Side-chain replacements in a nanobody against UPF0235 protein VDG1235_2232

The target was UPF0235 protein VDG1235_2232 from Verrucomicrobiota: MPSSPTSQHILSVKVLPNASRSEIAGWLEDGSLKIRIQSPPQDGKANKALIAFLAKETGVSKNQISIARGETSRQKLIAFERLSSSQWQRLPRP

The starting nanobody, numbered sequentially along its chain, was: QVQLVESGGGLAQAGGSLRLSCAASGRTLGNYIMAWFRQPPGKEREFVAAGFWIIGSTYYADSVKGRFTISRDNAKNTVYLQMNSLKPEDTAVYYCAAANILNSDDPSFFAYWGQGTQVTVSS

In silico complex, binder last:
């Protein structure tokens, strides 16, 4: 099952907390999505806000999103369960 | 922008080998997901293999597991598909593709595509 890419999608993001508003700031040259988050970085608050923001932007529920790597880092891998191509296409084109 | 150019296609005998190359330009392949798809005659484009090197993983369609190997040379900004033990059903146009999201076999997730290279395997 884990050898198939059909059930989970991974997005590389770079997160900037303490922003005045949450927003997608574009695609970085390394292929990561730069995201500003209106939340302090402490006690998982930025992570929770990031998940809520991505859920809103893609239209998936929050329980479909997890942080697969980089929970304490600005550079993170975000896992999406059951992400459709139409949901993916709600994000800006690179 | 990323531009992808495939090469290395051609005619092979059943049981033979070919190596496809996909040269990328415009940006480095960094965190991009690189994949090979193929379109057999009269059929829809289908997933072959993908490399998710930022997580250290590769994935293969069941029909090619053990015969095909995807690899990357970062210095040359090039992705390869080594195709061994070729079968007539491997006949297809092979496409290199890139995406900013990992772990997908759905072509609609891929933003960048090459023009394709024909592989023909005779019996």
């Amino acid at each position: 099952m884990p050898s198939s890419p059909t059930s989970q999608h991974i997005l590389s993001v770079k997160v900037l907390p303490n922003a005045s508003r949450s927003e997608i700031a574009g695609w970085l040259e390394d292929g990561s999505l730069k995201i500003r988050i209106q939340s302090p970085p402490q006690d998982g608050k930025a992570n929770k806000a990031l998940i809520a923001f991505l859920a809103k932007e893609t239209g998936v529920s929050k329980n479909q999103i997890s942080i697969a790597r980089g929970e304490t880092s600005r550079q993170k891998l975000i896992a999406f369960e059951r992400l459709s191509s139409s949901q993916w296409q709600r994000l800006p084109r690179p | 922008q990323v531009q992808l150019v495939e090469s290395g296609g051609g005619l092979a005998q059943a049981g033979g080998s070919l190596r496809l190359s996909c040269a990328a330009s415009g940006r480095t392949l960094g965190n991009y997901i690189m994949a090979w798809f193929r379109q057999p005659p009269g059929k829809e484009r289908e997933f072959v293999a993908a490399g998710f090197w930022i997580i250290g993983s590769t994935y293969y369609a069941d029909s090619v597991k053990g015969r095909f190997t995807i690899s990357r040379d970062n210095a040359k900004n090039t992705v390869y598909l080594q195709m061994n033990s070729l079968k007539p059903e491997d006949t297809a146009v092979y496409y290199c593709a890139a995406a900013n999201i990992l772990n997908s076999d759905d072509p609609s997730f891929f933003a960048y595509w090459g023009q394709g290279t024909q592989v023909t395997v005779s019996s």

All structures and binding effects described here were computed, not measured.

For the first mutant, Ile54→Val in CDR2 with Asp105→Leu and Tyr112→Glu in CDR3, the predicted outcome was a loss of affinity. Neither design could be placed reliably on the target, so contacts offered no explanation. The starting nanobody remained the parent, meaning the best design so far.

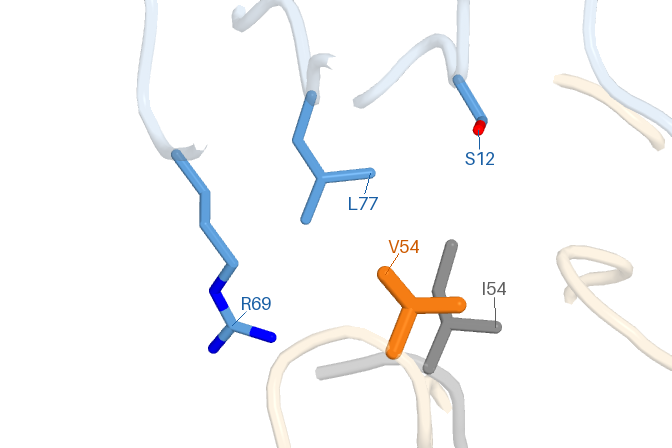
Ile54→Val is shown with target Ser12, Arg69 and Leu77 (old side chain gray, new orange, target residues blue). The close-ups each come from a single predicted structure, whose polar contacts are dashed; a bond that most other predictions lack is treated as absent in the text.

The CDR3 pair Asn100→Glu and Leu102→Thr was modelled as probably looser than the parent. The binding geometry again stayed too uncertain to suggest a cause.

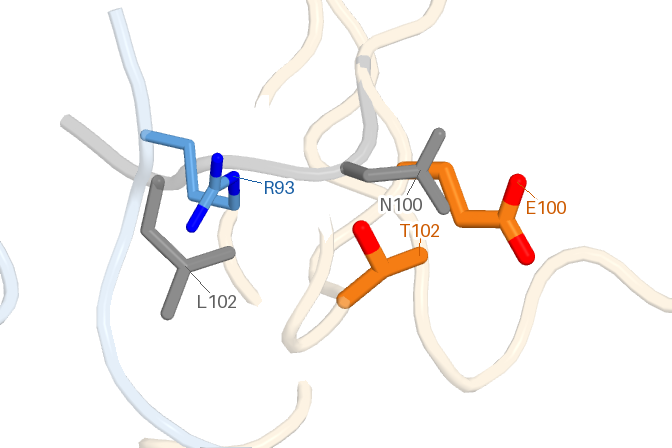
Asn100→Glu and Leu102→Thr are shown with target Arg93, the old binder overlaid on the new pose.

Gly30→Ser in CDR1, together with Ser57→Ile and Asp105→Ile, was expected to raise affinity. A well-defined complex emerged, in which Ile105 lay against target Pro2 and Ser3 and made a backbone hydrogen bond to Ser3. Binder residues 30 and 57 made no lasting contact. Exchanging a charge for a nonpolar surface at 105 may have helped, although it was not tested alone. This mutant became the parent.

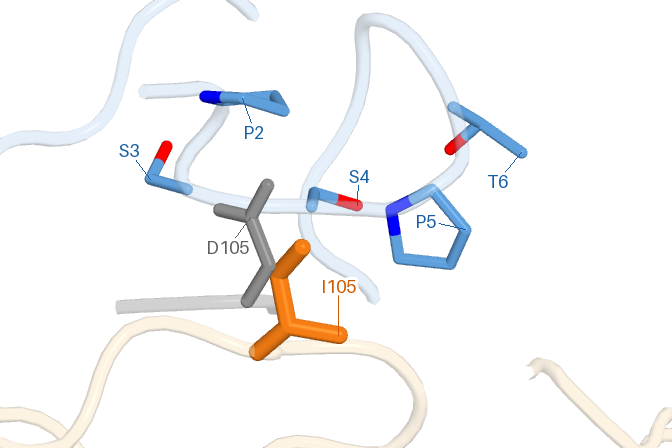
Asp105→Ile is shown with target Pro2 through Thr6.

For Ile33→Glu, Ile54→Leu, Ile101→Leu and Ser104→Thr, the prediction was a gain of affinity. In CDR3, Ile101 had touched target His9 and Trp88; leucine also reached Leu11 and Leu83, suggesting a better fit to this hydrophobic patch. The other new side chains made little or no contact, while binder Arg27 gained a salt bridge to target Glu29. All four replacements were carried forward.

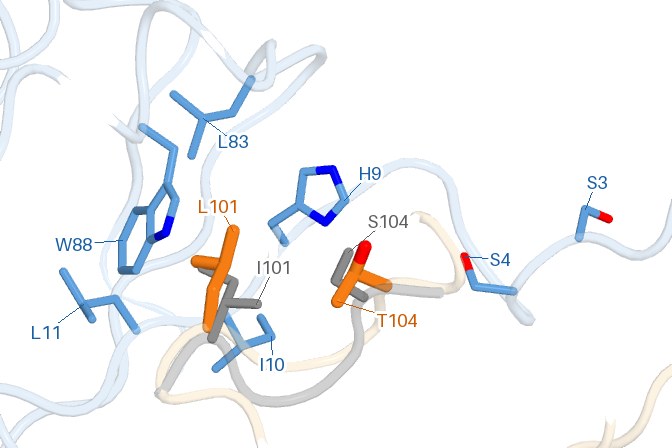
Ile101→Leu and Ser104→Thr are shown with target Ser3, His9, Leu11, Leu83 and Trp88.

The mutant with Arg27→Asn, Ser30→Tyr and Phe109→Arg was computed to be much looser than the parent, and it had no reliable placement. Arg27 had paired with target Glu29, and Phe109 had rested on target His9, Ser84, Ser85 and Trp88. Removing the salt bridge and putting a charge in place of the ring could each have hurt.

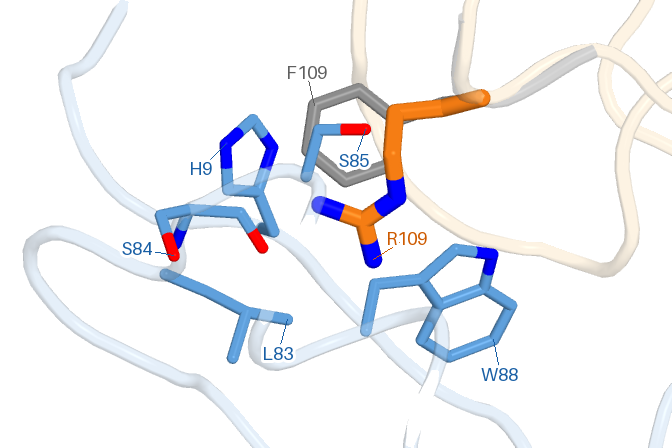
Phe109→Arg is overlaid on the parent's pose with target His9, Ser85 and Trp88.

Asn31→Leu, Leu101→Ile and Thr104→Arg were expected to lower affinity greatly. The binder docked differently, losing the hydrogen bonds from Asn31 to target Asp30 and Ser32, along with the hydrophobic contacts of its residue 101. Arg104 now lay against target Leu11 and Trp88, but close to the like charge of Arg93, apparently a poor exchange.

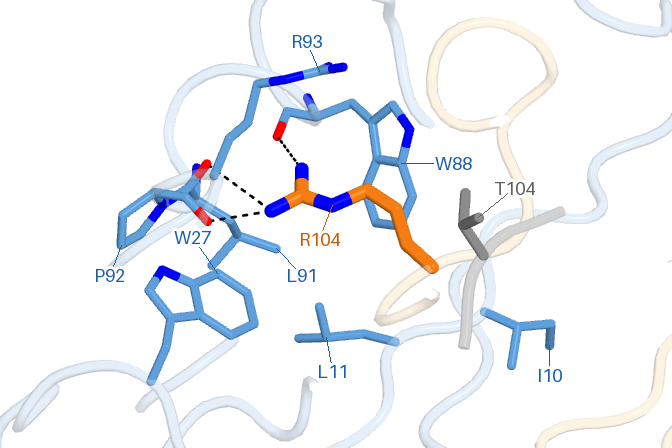
Thr104→Arg is shown with target Leu11, Trp88 and Arg93, the old binder overlaid on the new pose.

For Ile55→Val, Ile57→Val, Leu101→Ile and Asn103→Ile, the predicted outcome was a large loss of affinity. The CDR2 valines left contacts much as they were. Ile101, however, fell short of target Leu11 and Leu83, and nonpolar Ile103 could not make asparagine's side-chain hydrogen bonds to target Thr6 and the Gln8 backbone. Both losses plausibly contributed.

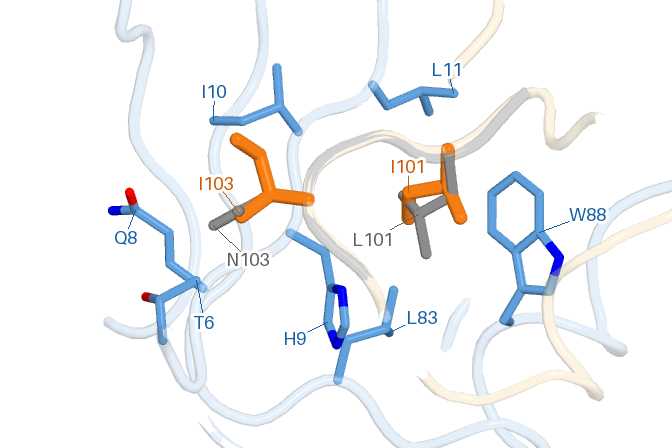
Asn103→Ile and Leu101→Ile are shown with target Thr6, Gln8, Leu11 and Leu83.

The CDR2 pair Phe52→Ala and Ile57→Arg was modelled as much tighter than the parent. Neither position held a steady contact before or after. Binder Ile55 gained packing against target Ile10 and binder Asn31 lost some contacts, but these shifts did not explain so large a gain. This mutant became the parent.

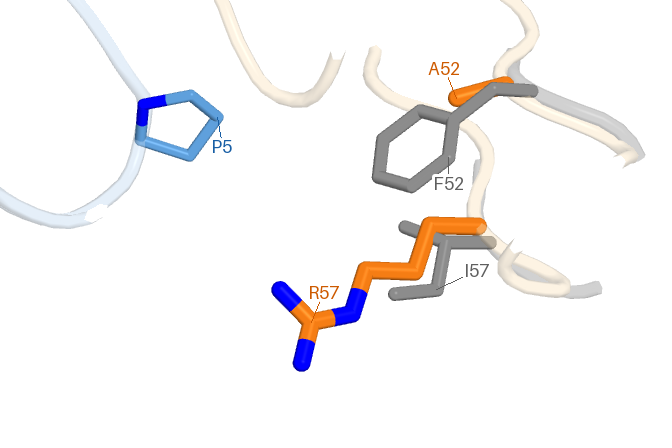
Ile57→Arg and Phe52→Ala are shown with target Pro5.

Leu54→Trp, Tyr59→Thr and Leu101→Phe were expected to lower affinity sharply. Phe101 kept leucine's partners and added target Phe80 and Leu91. Meanwhile, binder residue 54 lost its backbone hydrogen bond to target Arg69, and residue 59 no longer rested on target Pro5. Either these losses outweighed the broader packing or, perhaps, the ring fitted poorly.

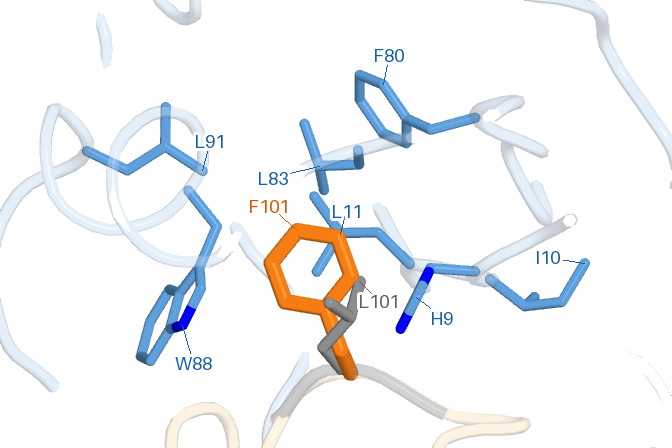
Leu101→Phe is shown with target Leu11, Phe80, Leu83, Trp88 and Leu91.

For Leu54→Asn, Thr104→Lys and Phe109→Leu, the prediction was a loss of affinity. Asn54 traded packing against target Leu77 for a hydrogen bond to Ser12, and Lys104 bonded to target His9 instead of the Ser3 backbone. Leu109 only grazed target Ser85 and Trp88. The new polar contacts seemingly did not repay the lost packing.

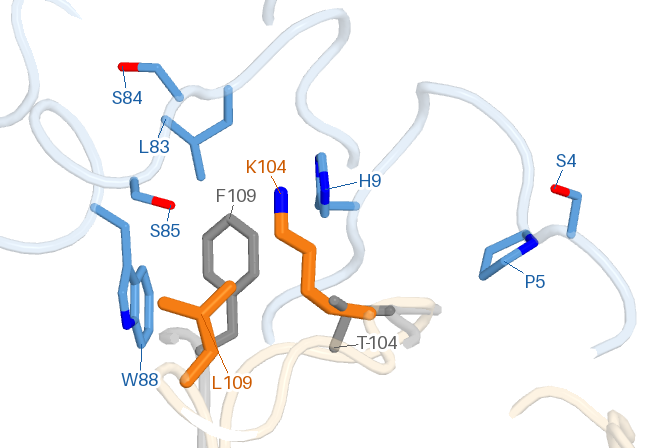
Phe109→Leu and Thr104→Lys are shown with target His9, Ser85 and Trp88.

The mutant with Leu54→Ile and Asn100→Leu was probably looser than the parent, by the prediction. Ile54 lost touch with target Leu77. Leu100 still lay against target Trp27, Trp88 and Pro94 but lacked the amide that had bonded to the Gly31 backbone, so this largely hydrophobic site may also reward a polar group.

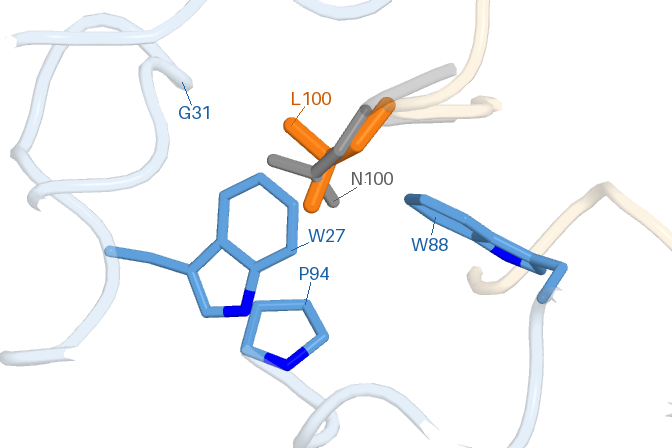
Asn100→Leu is shown with target Trp27, Gly31, Trp88 and Pro94.

Asn31→Asp, Leu101→Val and Phe109→Leu were expected to lower affinity greatly. The binder shifted, and Asp31 set a negative charge beside target Asp30. Val101 no longer reached target Leu11 or Leu83, and Leu109 retained only target Ser85 and Trp88. Repulsion and thinner packing were both likely causes.

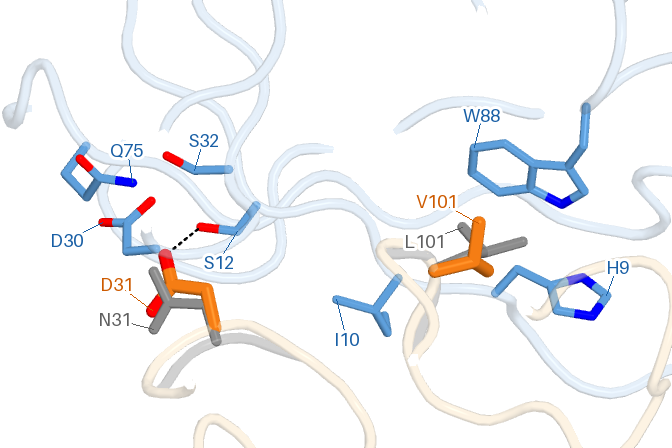
Asn31→Asp and Leu101→Val are shown with target His9, Ser12, Asp30 and Trp88.

For Leu54→Ile, Asn100→Leu and Asn103→Arg, the predicted outcome was a large loss of affinity, with no dependable complex. The first two replacements had cost less by themselves, which pointed to Arg103 as the added burden. Its long, charged side chain presumably could not reproduce asparagine's hydrogen bonds to target Thr6 and Gln8.

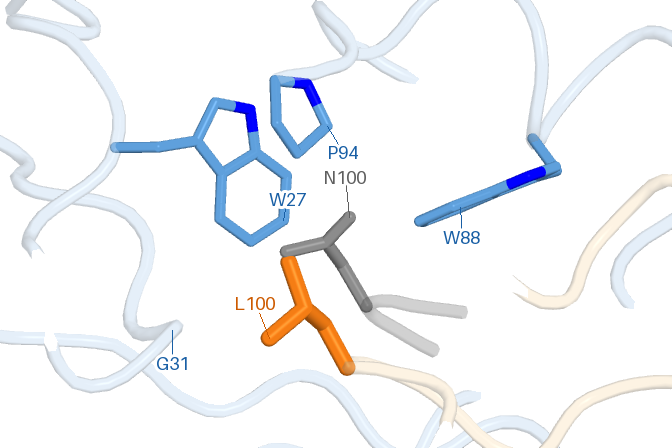
Asn100→Leu is drawn with target Trp27, Gly31, Trp88 and Pro94.

The combination of Tyr32→Leu, Leu54→Phe, Leu101→Gln and Ser108→Tyr was modelled as far looser than the parent. Its placement was uncertain, leaving only the parent's contacts as a guide. Tyr32 had leaned on target Asp30 and Gly31, and polar glutamine probably suited the hydrophobic surroundings of binder Leu101 poorly.

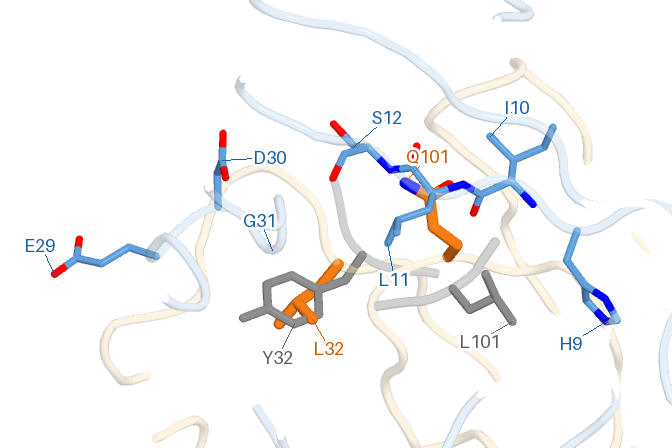
Leu101→Gln and Tyr32→Leu are overlaid on the parent's pose with target His9, Leu11, Asp30 and Gly31.

Asn100→Leu and Asn103→Glu were expected to lower affinity steeply. Leu100 lost the hydrogen bond to target Gly31 and the contact with Trp88. Glu103 lay against target Ile10 instead of bonding to Thr6 and Gln8. Unlike an amide, a carboxylate cannot donate a hydrogen bond, which may have mattered here.

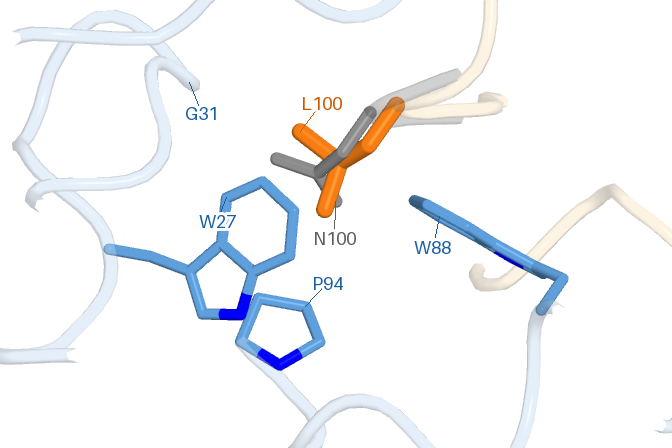
Asn100→Leu appears with target Trp27, Gly31, Trp88 and Pro94.

For Leu54→Ile, Leu101→Asp, Asn103→Asp and Thr104→Arg, the prediction was a large loss of affinity. No trustworthy complex emerged. In the parent's geometry, Asp101 would have brought a charge against target Leu11, Leu83 and Trp88, and the hydrogen bonds from binder residues 103 and 104 may also have been disrupted.

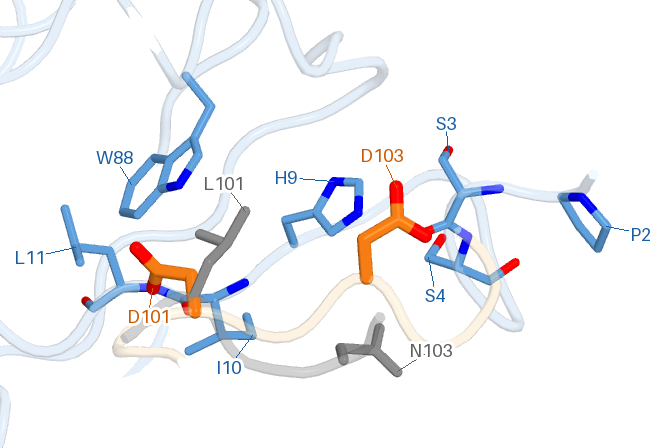
Leu101→Asp and Asn103→Asp are overlaid on the parent's pose with target Ser4, His9, Leu11 and Trp88.

The CDR3 mutant with Leu102→Gln, Thr104→Arg, Phe109→Val and Tyr112→Pro was computed to be much looser than the parent, and could not be placed with confidence. Leu102 had covered target Ile10, Phe109 the helix at target Ser85 and Trp88, and Tyr112 target Pro94. Disturbing these together probably removed too much packing.

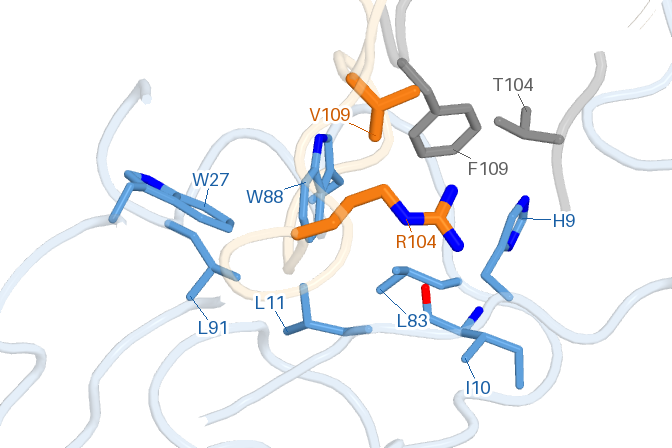
Phe109→Val and Thr104→Arg are overlaid on the parent's pose with target His9, Leu83 and Trp88.

Asn103→Trp and Phe109→Leu were expected to lower affinity. Trp103 exchanged hydrogen bonds for packing against target Pro5 and Gln8, while Leu109 lost target Ser3, His9 and Ser84. A new hydrogen bond from binder Asp106 to target Ser85 apparently did not compensate, and the parent stood.

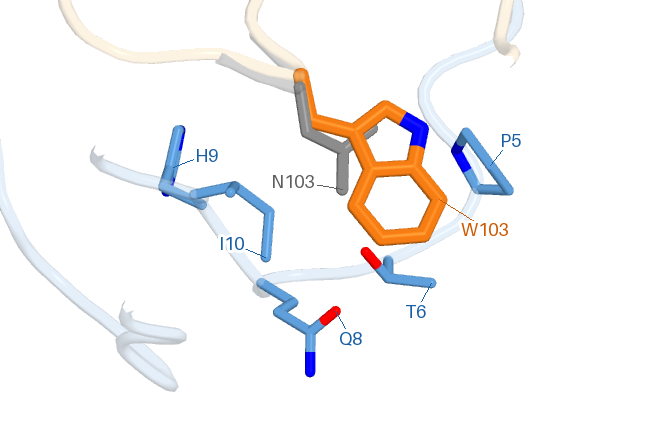
Asn103→Trp is shown with target Pro5, Thr6 and Gln8.

The best design, predicted to bind far better than the start, carried Gly30→Ser, Ile33→Glu, Phe52→Ala, Ile54→Leu, Ser57→Arg (by way of isoleucine), Ile101→Leu, Ser104→Thr and Asp105→Ile. Its sequence was: QVQLVESGGGLAQAGGSLRLSCAASGRTLSNYEMAWFRQPPGKEREFVAAGAWLIGRTYYADSVKGRFTISRDNAKNTVYLQMNSLKPEDTAVYYCAAANLLNTIDPSFFAYWGQGTQVTVSS

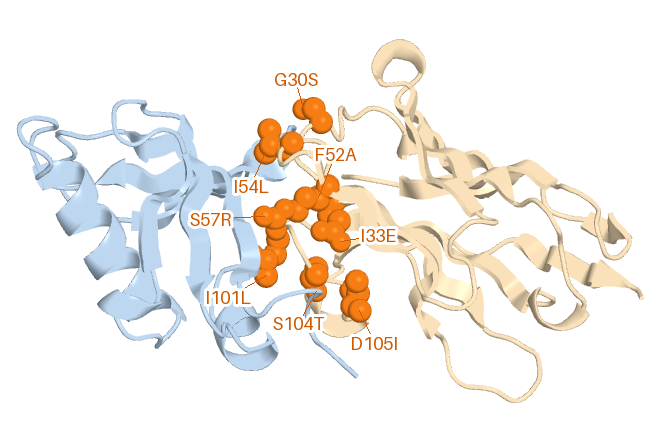
The whole complex is shown with the target pale blue, the binder pale orange and side chains differing from the start as orange spheres.

The predictions favored an interface carried mainly by CDR3, although replacements came in groups and individual preferences remained inferences. The nonpolar core was leucine at binder position 101, against target His9, Leu11, Leu83 and Trp88, with phenylalanine at 109 nearby. Binder Leu102 and Ile105 extended the packing to target Ile10 and the N-terminal loop. Small neutral amides were favored at binder positions 31, 100 and 103, bonding respectively to target Asp30 and Ser32, to Gly31, and to Thr6 and Gln8. Binder Arg27 complemented target Glu29, and Leu54 met target Leu77 and Arg69. Binder Ala52 with Arg57 was strongly favored without steady contact.

The predictions argued against shorter, β-branched, aromatic or polar residues at binder position 101, against losing the ring at 109, against a negative charge beside target Asp30, and against giving up the asparagines' hydrogen bonds for bulk or charge.